# A helical minibinder against a copper amine oxidase N-terminal domain-containing protein

We began with a 72-residue helical minibinder lying across the strands and an adjoining loop of its target, a copper amine oxidase N-terminal domain-containing protein from Paenibacillus. Every structure and outcome here was computed from models of the complex, not measured.

The target: MKFLFELMLSMLMLTNGSTGEPITREDIQAYLTLHHLKYADVKIVNDRSALLVSVKGEHARASILTKSSKNKFVMQPNEYVWKEDEDGISVEQLGEYLCIVIHDKALSHDMDFVNIIYTDDNMVERKDRYYFNGKQALIMPIPKQKEHLVVAIYGNDGFIHDMIKHVPQAWK

The starting binder: MKKLERAFVFLYEELKAGSDEKDIKEKLKKFKLSEEEIDKILAIAKEIVNKLTMGEFLDAMADFLEEYRKSQ

Predicted structure:
């Protein structure tokens, strides 16, 4: 299931756009409102596609919304569902993206940002920071790295509430 | 040692950012570390933080703390 979802995401990210207008955040919000859907984070991955993550209890779901050449929206049928880790947080790789989910709503209000710390191809240590801004989930691009990522989750109190070592899935 | 690895990640990042040592010490008290251990950990971390990657730093701090606790 995950492999097919990631394959579809990869193929959609490589395709050129259509003659219609590019997908916008306003388009996505209108679609969600029309269909009574709530998503914890949304990432536009190209002119036609957005990666969406929703949270329901112990489970998170990744979906792909596409905008066709006729300016119609299609929720792709291949979805991926995963479960929280022991601490009410989950970290999942979705193709070239990393997704962090805070499954407990109360806990999510205490979370501020994530630092992704890694060593790049030139052996230089780098740090990317992403803010939750009230969201229960974060969809972040995976940087090019030599070994693994340290994913550090910080609360509004400036304290590190969780950390994960992540080895990105790759071909070799 | 899992909770302590998180403490070392926090320590690494705060030192790299130039954060106030008083605030670092206060927050380190939330881990299973004695005040003496925190003082020793800070002293060593300050000497090595700019010489190592995150991964190397975590390993060095874990080794140091294990050795220190054995000597007590």

Helix 1 made most of the contacts, with a greasy middle against the target's Val150, Tyr154 and Ile160, and charged residues on either side. Helix 2 and the following loop touched the target's Phe159, while helix 4 reached Ile117 and Glu125. Throughout, residues numbered above 100 belong to the target.

A script chose the substitutions, and each round was compared with the best design so far, the template.

## Round 1: Val9 to Tyr

Val9, on helix 1, rested against the target's Val150 and Ile160. Honestly, the Tyr mutant looked like a big step backward in the predictions. It had no reliable placement, probably because the ring overfilled a space suited to valine.

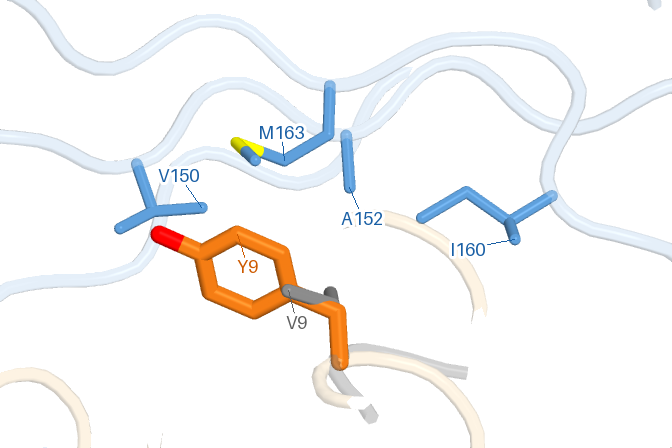
Val9 to Tyr near Val150 and Ile160, with the old side chain gray, the new one orange and target residues blue. These views use one predicted model apiece and draw its polar contacts as dashes; only those that persist from model to model count as bonds in the text.

## Round 2: Arg6 to Tyr

Arg6, also on helix 1, lay along target residues Ile160 to Met163 and hydrogen-bonded to the backbone of Ile160 and His161. For predicted binding, Tyr was very harmful. No convincing complex emerged. A rigid, neutral ring presumably could not replace a flexible, positive chain beside Asp162.

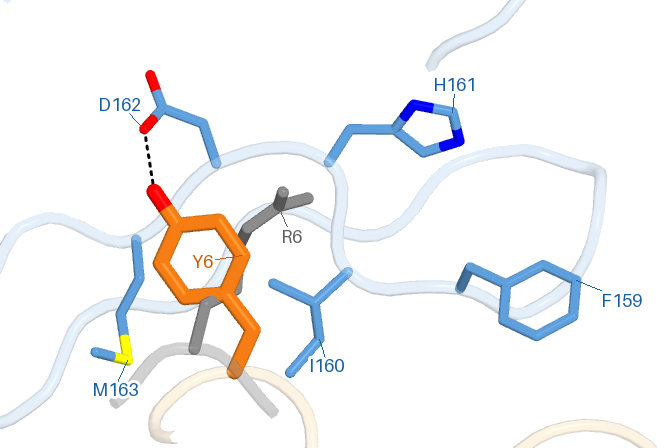
Arg6 to Tyr beside target residues Phe159 to Met163.

## Round 3: Arg6 to Met, Val9 to Gly, Tyr12 to Met, Phe31 to Lys

Besides Arg6 and Val9, this round changed Tyr12, which hydrogen-bonded to the target's Glu125, and Phe31, a loop residue against Phe159. Following these substitutions, the modelled complex showed severely impaired binding. Its arrangement was uncertain, and with polar and greasy contacts altered together, no single change could be blamed.

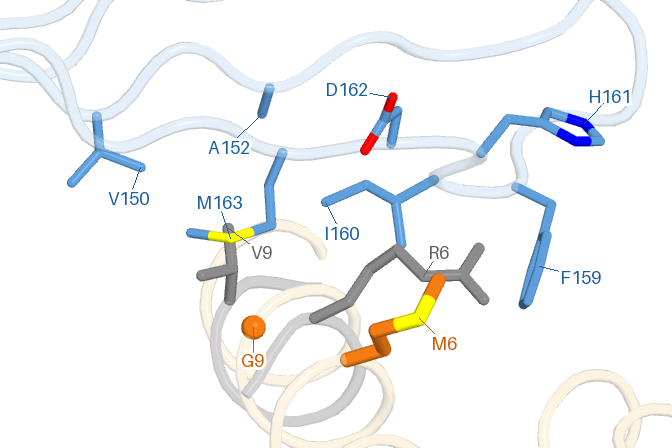
Arg6 to Met and Val9 to Gly, overlaid on the template's pose near Val150, Ile160 and Asp162.

## Round 4: Glu5 to Asp, Arg6 to Ile, Tyr12 to Phe, Lys30 to Glu

Glu5 formed a salt bridge with the target's Lys165, and Lys30 leaned on Phe159 from helix 2. Arg6 and Tyr12 supplied the hydrogen bonds we just met. This mutant looked like a major step backward in the model, which could not dock it with confidence. Lost hydrogen bonds or added negative charge near the target's aspartates might have contributed.

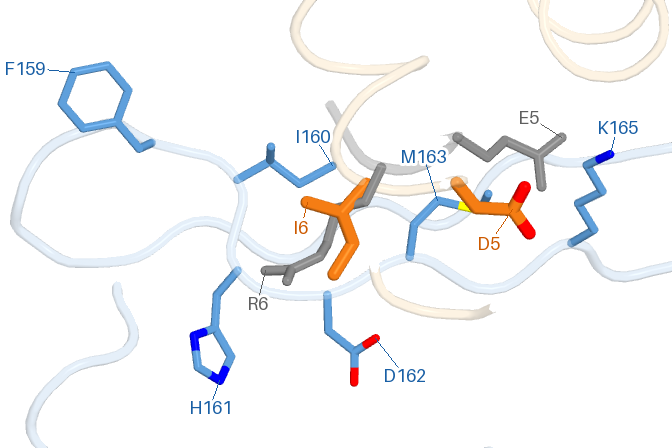
Arg6 to Ile and Glu5 to Asp near Ile160, Asp162 and Lys165.

## Round 5: Glu13 to Asp

Glu13, on helix 1, hydrogen-bonded to the target's Asn115 and Tyr154, paired with Lys127, and pressed against Asn115, Ile117 and Tyr154. For computed binding, Asp was harmful. It kept the polar interactions but packed only against Tyr154, suggesting that glutamate's extra methylene mattered alongside its charge.

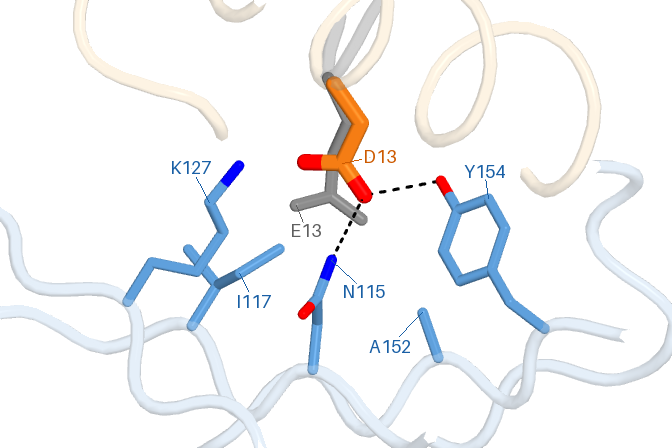
Glu13 to Asp among Asn115, Ile117, Lys127 and Tyr154.

## Round 6: Phe10 to Val

Phe10, on helix 1, sat against the target's Tyr154 and Ile160. With Val there, predicted binding was badly impaired. The model settled on no clear position, perhaps because valine covered too little of that hydrophobic surface.

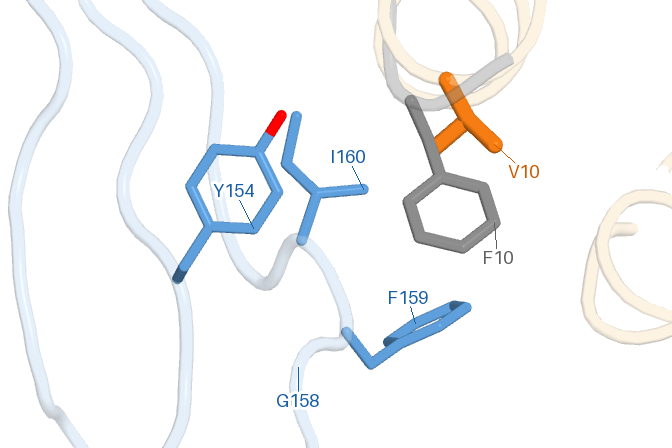
Phe10 to Val near Tyr154, Phe159 and Ile160.

## Round 7: Glu13 to Ile

We returned to Glu13, with its polar links to the target's Asn115, Lys127 and Tyr154. Frankly, the Ile mutant looked far worse in the calculation. It gave no dependable pose, and the likely reason was that a hydrocarbon left those polar groups without a partner.

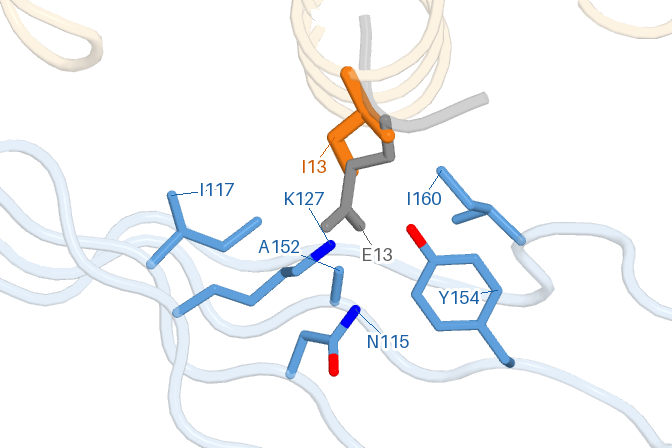
Glu13 to Ile near Asn115, Lys127 and Tyr154.

## Round 8: Met54 to Ile

Met54, on helix 4, touched the target's Ile117 and made a backbone hydrogen bond with Glu125. For predicted binding, Ile was beneficial, and this became the template. Ile54 kept both interactions and added packing against Glu125 and Val150, so the branched chain apparently fitted better. Elsewhere, Glu5 and Val9 reached Met163, while Lys27 lost its hydrogen bond to the Asp157 backbone.

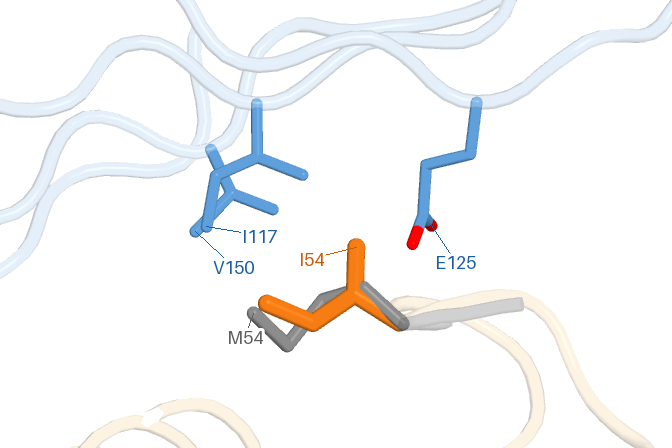
Met54 to Ile beside Ile117, Glu125 and Val150.

## Round 9: Lys27 to Tyr

Lys27, on helix 2, now touched only the target's Phe159. Following the change to Tyr, computed binding fell sharply. The binder could not be placed with any certainty, a result that the old packing contact did little to explain.

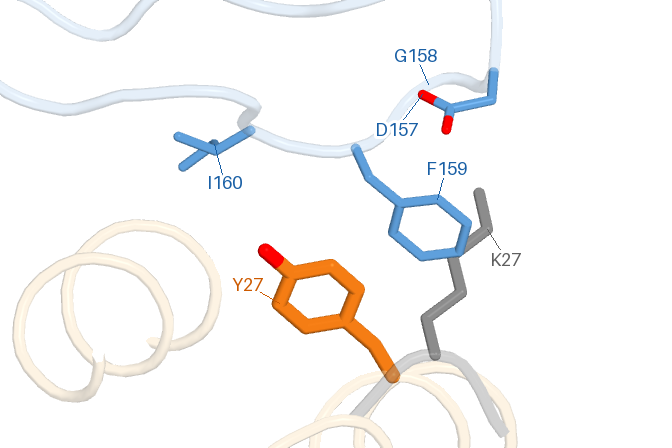
Lys27 to Tyr beside Asp157 and Phe159.

## Round 10: Lys27 to Leu

The same lysine against Phe159 was next exchanged for leucine. This mutant looked like a long step backward in the predictions, with no trustworthy pose. Since both Tyr and Leu removed a positive charge, I would infer that the charge helped near the target's Asp157.

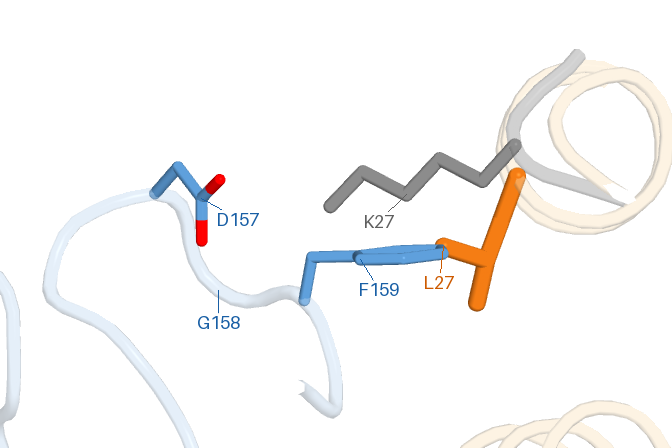
Lys27 to Leu, overlaid on the template's pose near Asp157 and Phe159.

## Round 11: Arg6 to Lys

In this template, Arg6 ran along target residues Ile160 to Met163 and hydrogen-bonded to the His161 backbone. For modelled binding, Lys was beneficial, and it was carried forward. It retained that bond and the packing against Asp162 and Met163, but left Ile160. Keeping a flexible positive chain probably set it apart from Tyr, though the contacts did not explain its advantage over Arg.

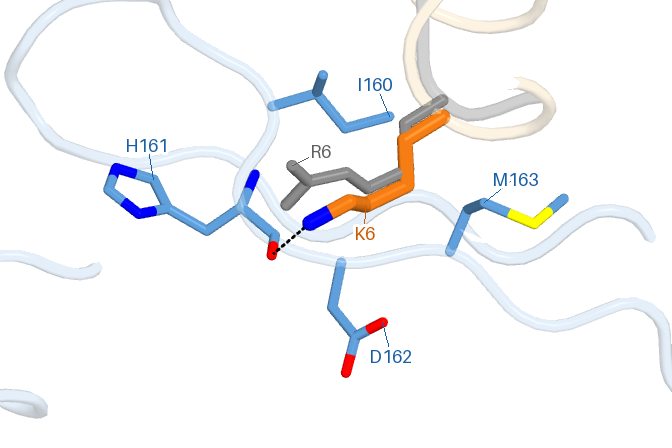
Arg6 to Lys along Ile160, His161, Asp162 and Met163.

## Round 12: Ile54 to Glu

Ile54 nestled against the target's Ile117, Glu125 and Val150. After the switch to Glu, the complex showed greatly impaired predicted binding and no well-defined arrangement. An acid was probably ill suited to sitting between greasy residues and beside another acid.

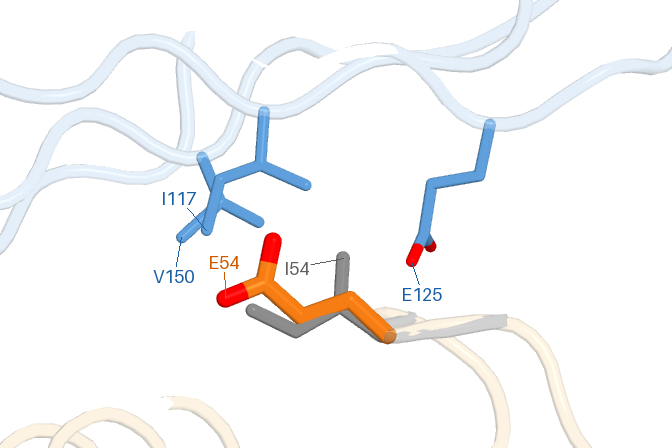
Ile54 to Glu, overlaid on the template's pose near Ile117, Glu125 and Val150.

## Round 13: Thr53 to His

Thr53, in the loop before helix 4, only grazed the target's Thr119 and Glu125. Honestly, the His mutant looked like an improvement in the model, and it became the template. His53 hydrogen-bonded to Thr119 and lay against Thr119, Val124 and Glu125, although Ile54 stopped packing against Glu125. The larger polar ring seemed to span a gap that threonine had left open.

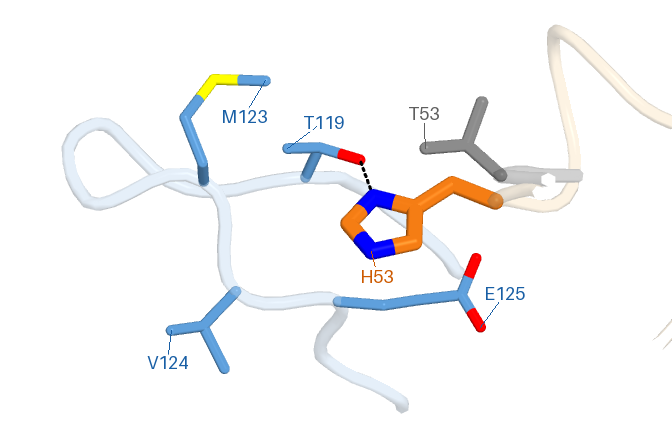
Thr53 to His near Thr119, Val124 and Glu125.

## Round 14: Phe10 to Val

This substitution came up again, with Phe10 now resting on the target's Phe159 and Ile160. For predicted binding, it was very harmful. Val10 held only Ile160, Lys27 left Phe159, and His53 lost Val124 and its hydrogen bond to Thr119. New contacts from Lys6 to Ile160, His53 to Met123 and Leu58 to Lys165 did not compensate. The ring may have helped seat the whole binder.

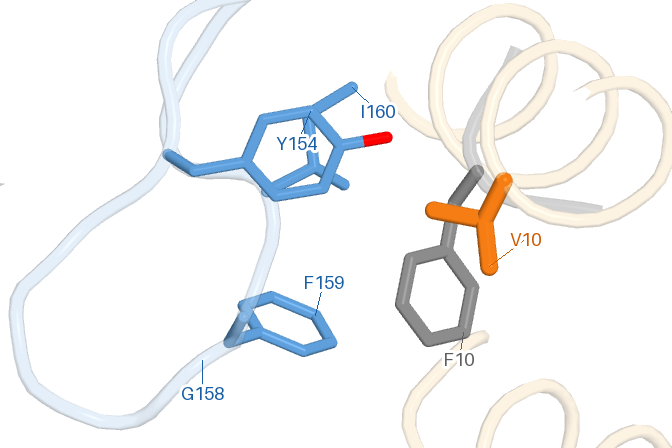
Phe10 to Val beside Tyr154, Phe159 and Ile160.

## Round 15: Tyr12 to Arg, Glu13 to Arg, Phe31 to Ile, Leu58 to Asn

Tyr12 bonded to the target's Glu125, and Glu13 to Asn115, Lys127 and Tyr154. Phe31 touched Phe159, while Leu58, on helix 4, brushed Val150, Met163 and Lys165. Following these substitutions, computed binding was heavily impaired, and no credible pose remained. Reversing the charge facing Lys127 was a plausible cause, but it was not tested alone.

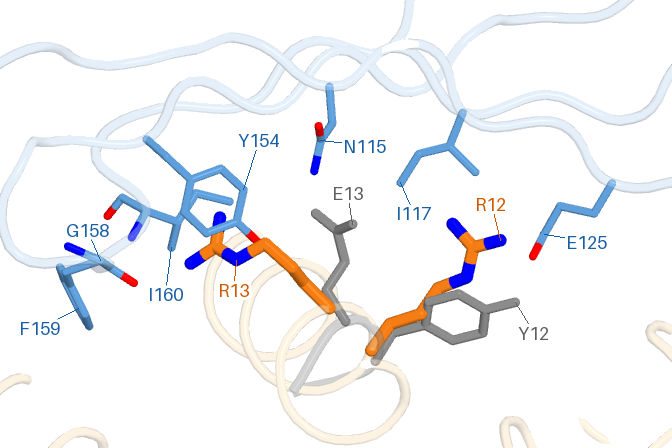
Glu13 to Arg and Tyr12 to Arg, overlaid on the template's pose near Asn115, Glu125 and Tyr154.

## Round 16: Val9 to Ala

Val9 by now touched the target's Val150, Ile160 and Met163. The Ala mutant looked like a serious step backward in the predictions, and its docking was unresolved. Taken with the Tyr result, this suggested a snug site that alanine underfilled.

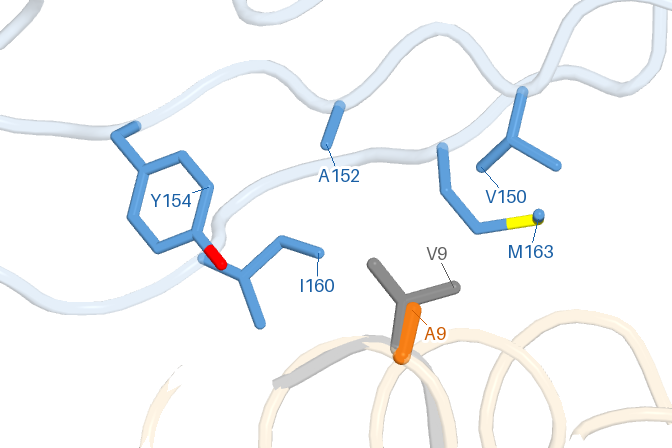
Val9 to Ala, overlaid on the template's pose near Val150, Ile160 and Met163.

## Round 17: Lys30 to Arg, Ile44 to Lys, Gly55 to Phe, Leu58 to Ile

Lys30 leaned on the target's Phe159, and Ile44, on helix 3, had no lasting target contact. On helix 4, Gly55 skimmed His148, and Leu58 brushed Val150, Met163 and Lys165. For predicted binding, the combination was beneficial, and it became the template.

Arg30 kept Phe159 and added a salt bridge with Asp157, while Phe55 spread over His148, Leu149, Val150 and Lys165. Lys44 stayed off the interface, and Ile58 only grazed Val150. Lys6 regained Ile160 and Lys27 its bond to the Asp157 backbone, though Glu5 left Met163. The new salt bridge and aromatic packing were plausible contributors, but neither was isolated.

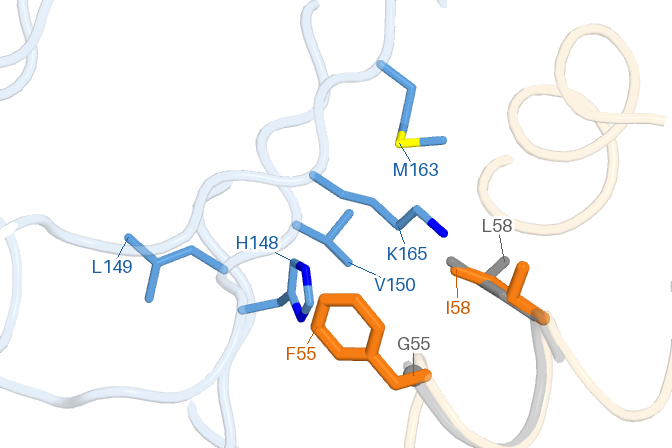
Gly55 to Phe and Leu58 to Ile near His148, Leu149, Val150 and Lys165.

## The final design

That last template was the best overall, with a confidently modelled interface and far better predicted binding than the start. It carried Lys6, Arg30, Lys44, His53, Ile54, Phe55 and Ile58.

Its sequence: MKKLEKAFVFLYEELKAGSDEKDIKEKLKRFKLSEEEIDKILAKAKEIVNKLHIFEFIDAMADFLEEYRKSQ

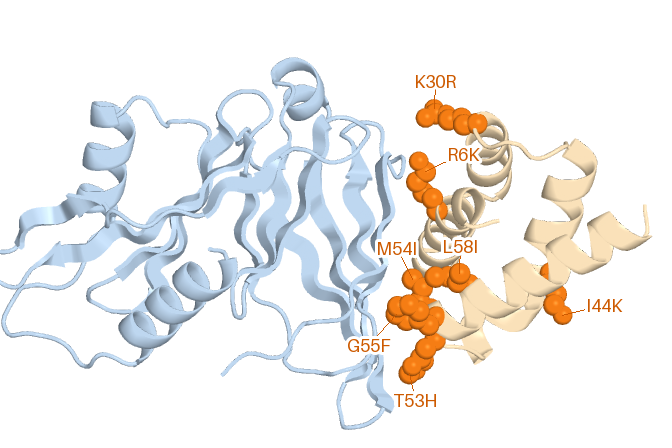
The final complex, with the target pale blue, the binder pale orange and side chains that differ from the start as orange spheres.

## What this target wants

The predictions favored a closely fitted hydrophobic center: Val9 against the target's Val150, Ile160 and Met163, the Phe10 ring against Phe159 and Ile160, and branched Ile54 against Ile117 and Val150.

Around it, they favored a full-length acid at binder position 13 for Asn115, Lys127 and Tyr154, a flexible positive chain at 6 near Asp162, lysine at 27 near Asp157, and histidine at 53 reaching Thr119. Arg30 and Phe55 had support only as part of a group. Glu5, Tyr12 and Phe31 kept their contacts but were never changed alone.

The predictions argued against resizing Val9, shrinking Phe10, shortening or neutralizing Glu13, removing the positive charge at 6 or 27, and placing an acid at 54.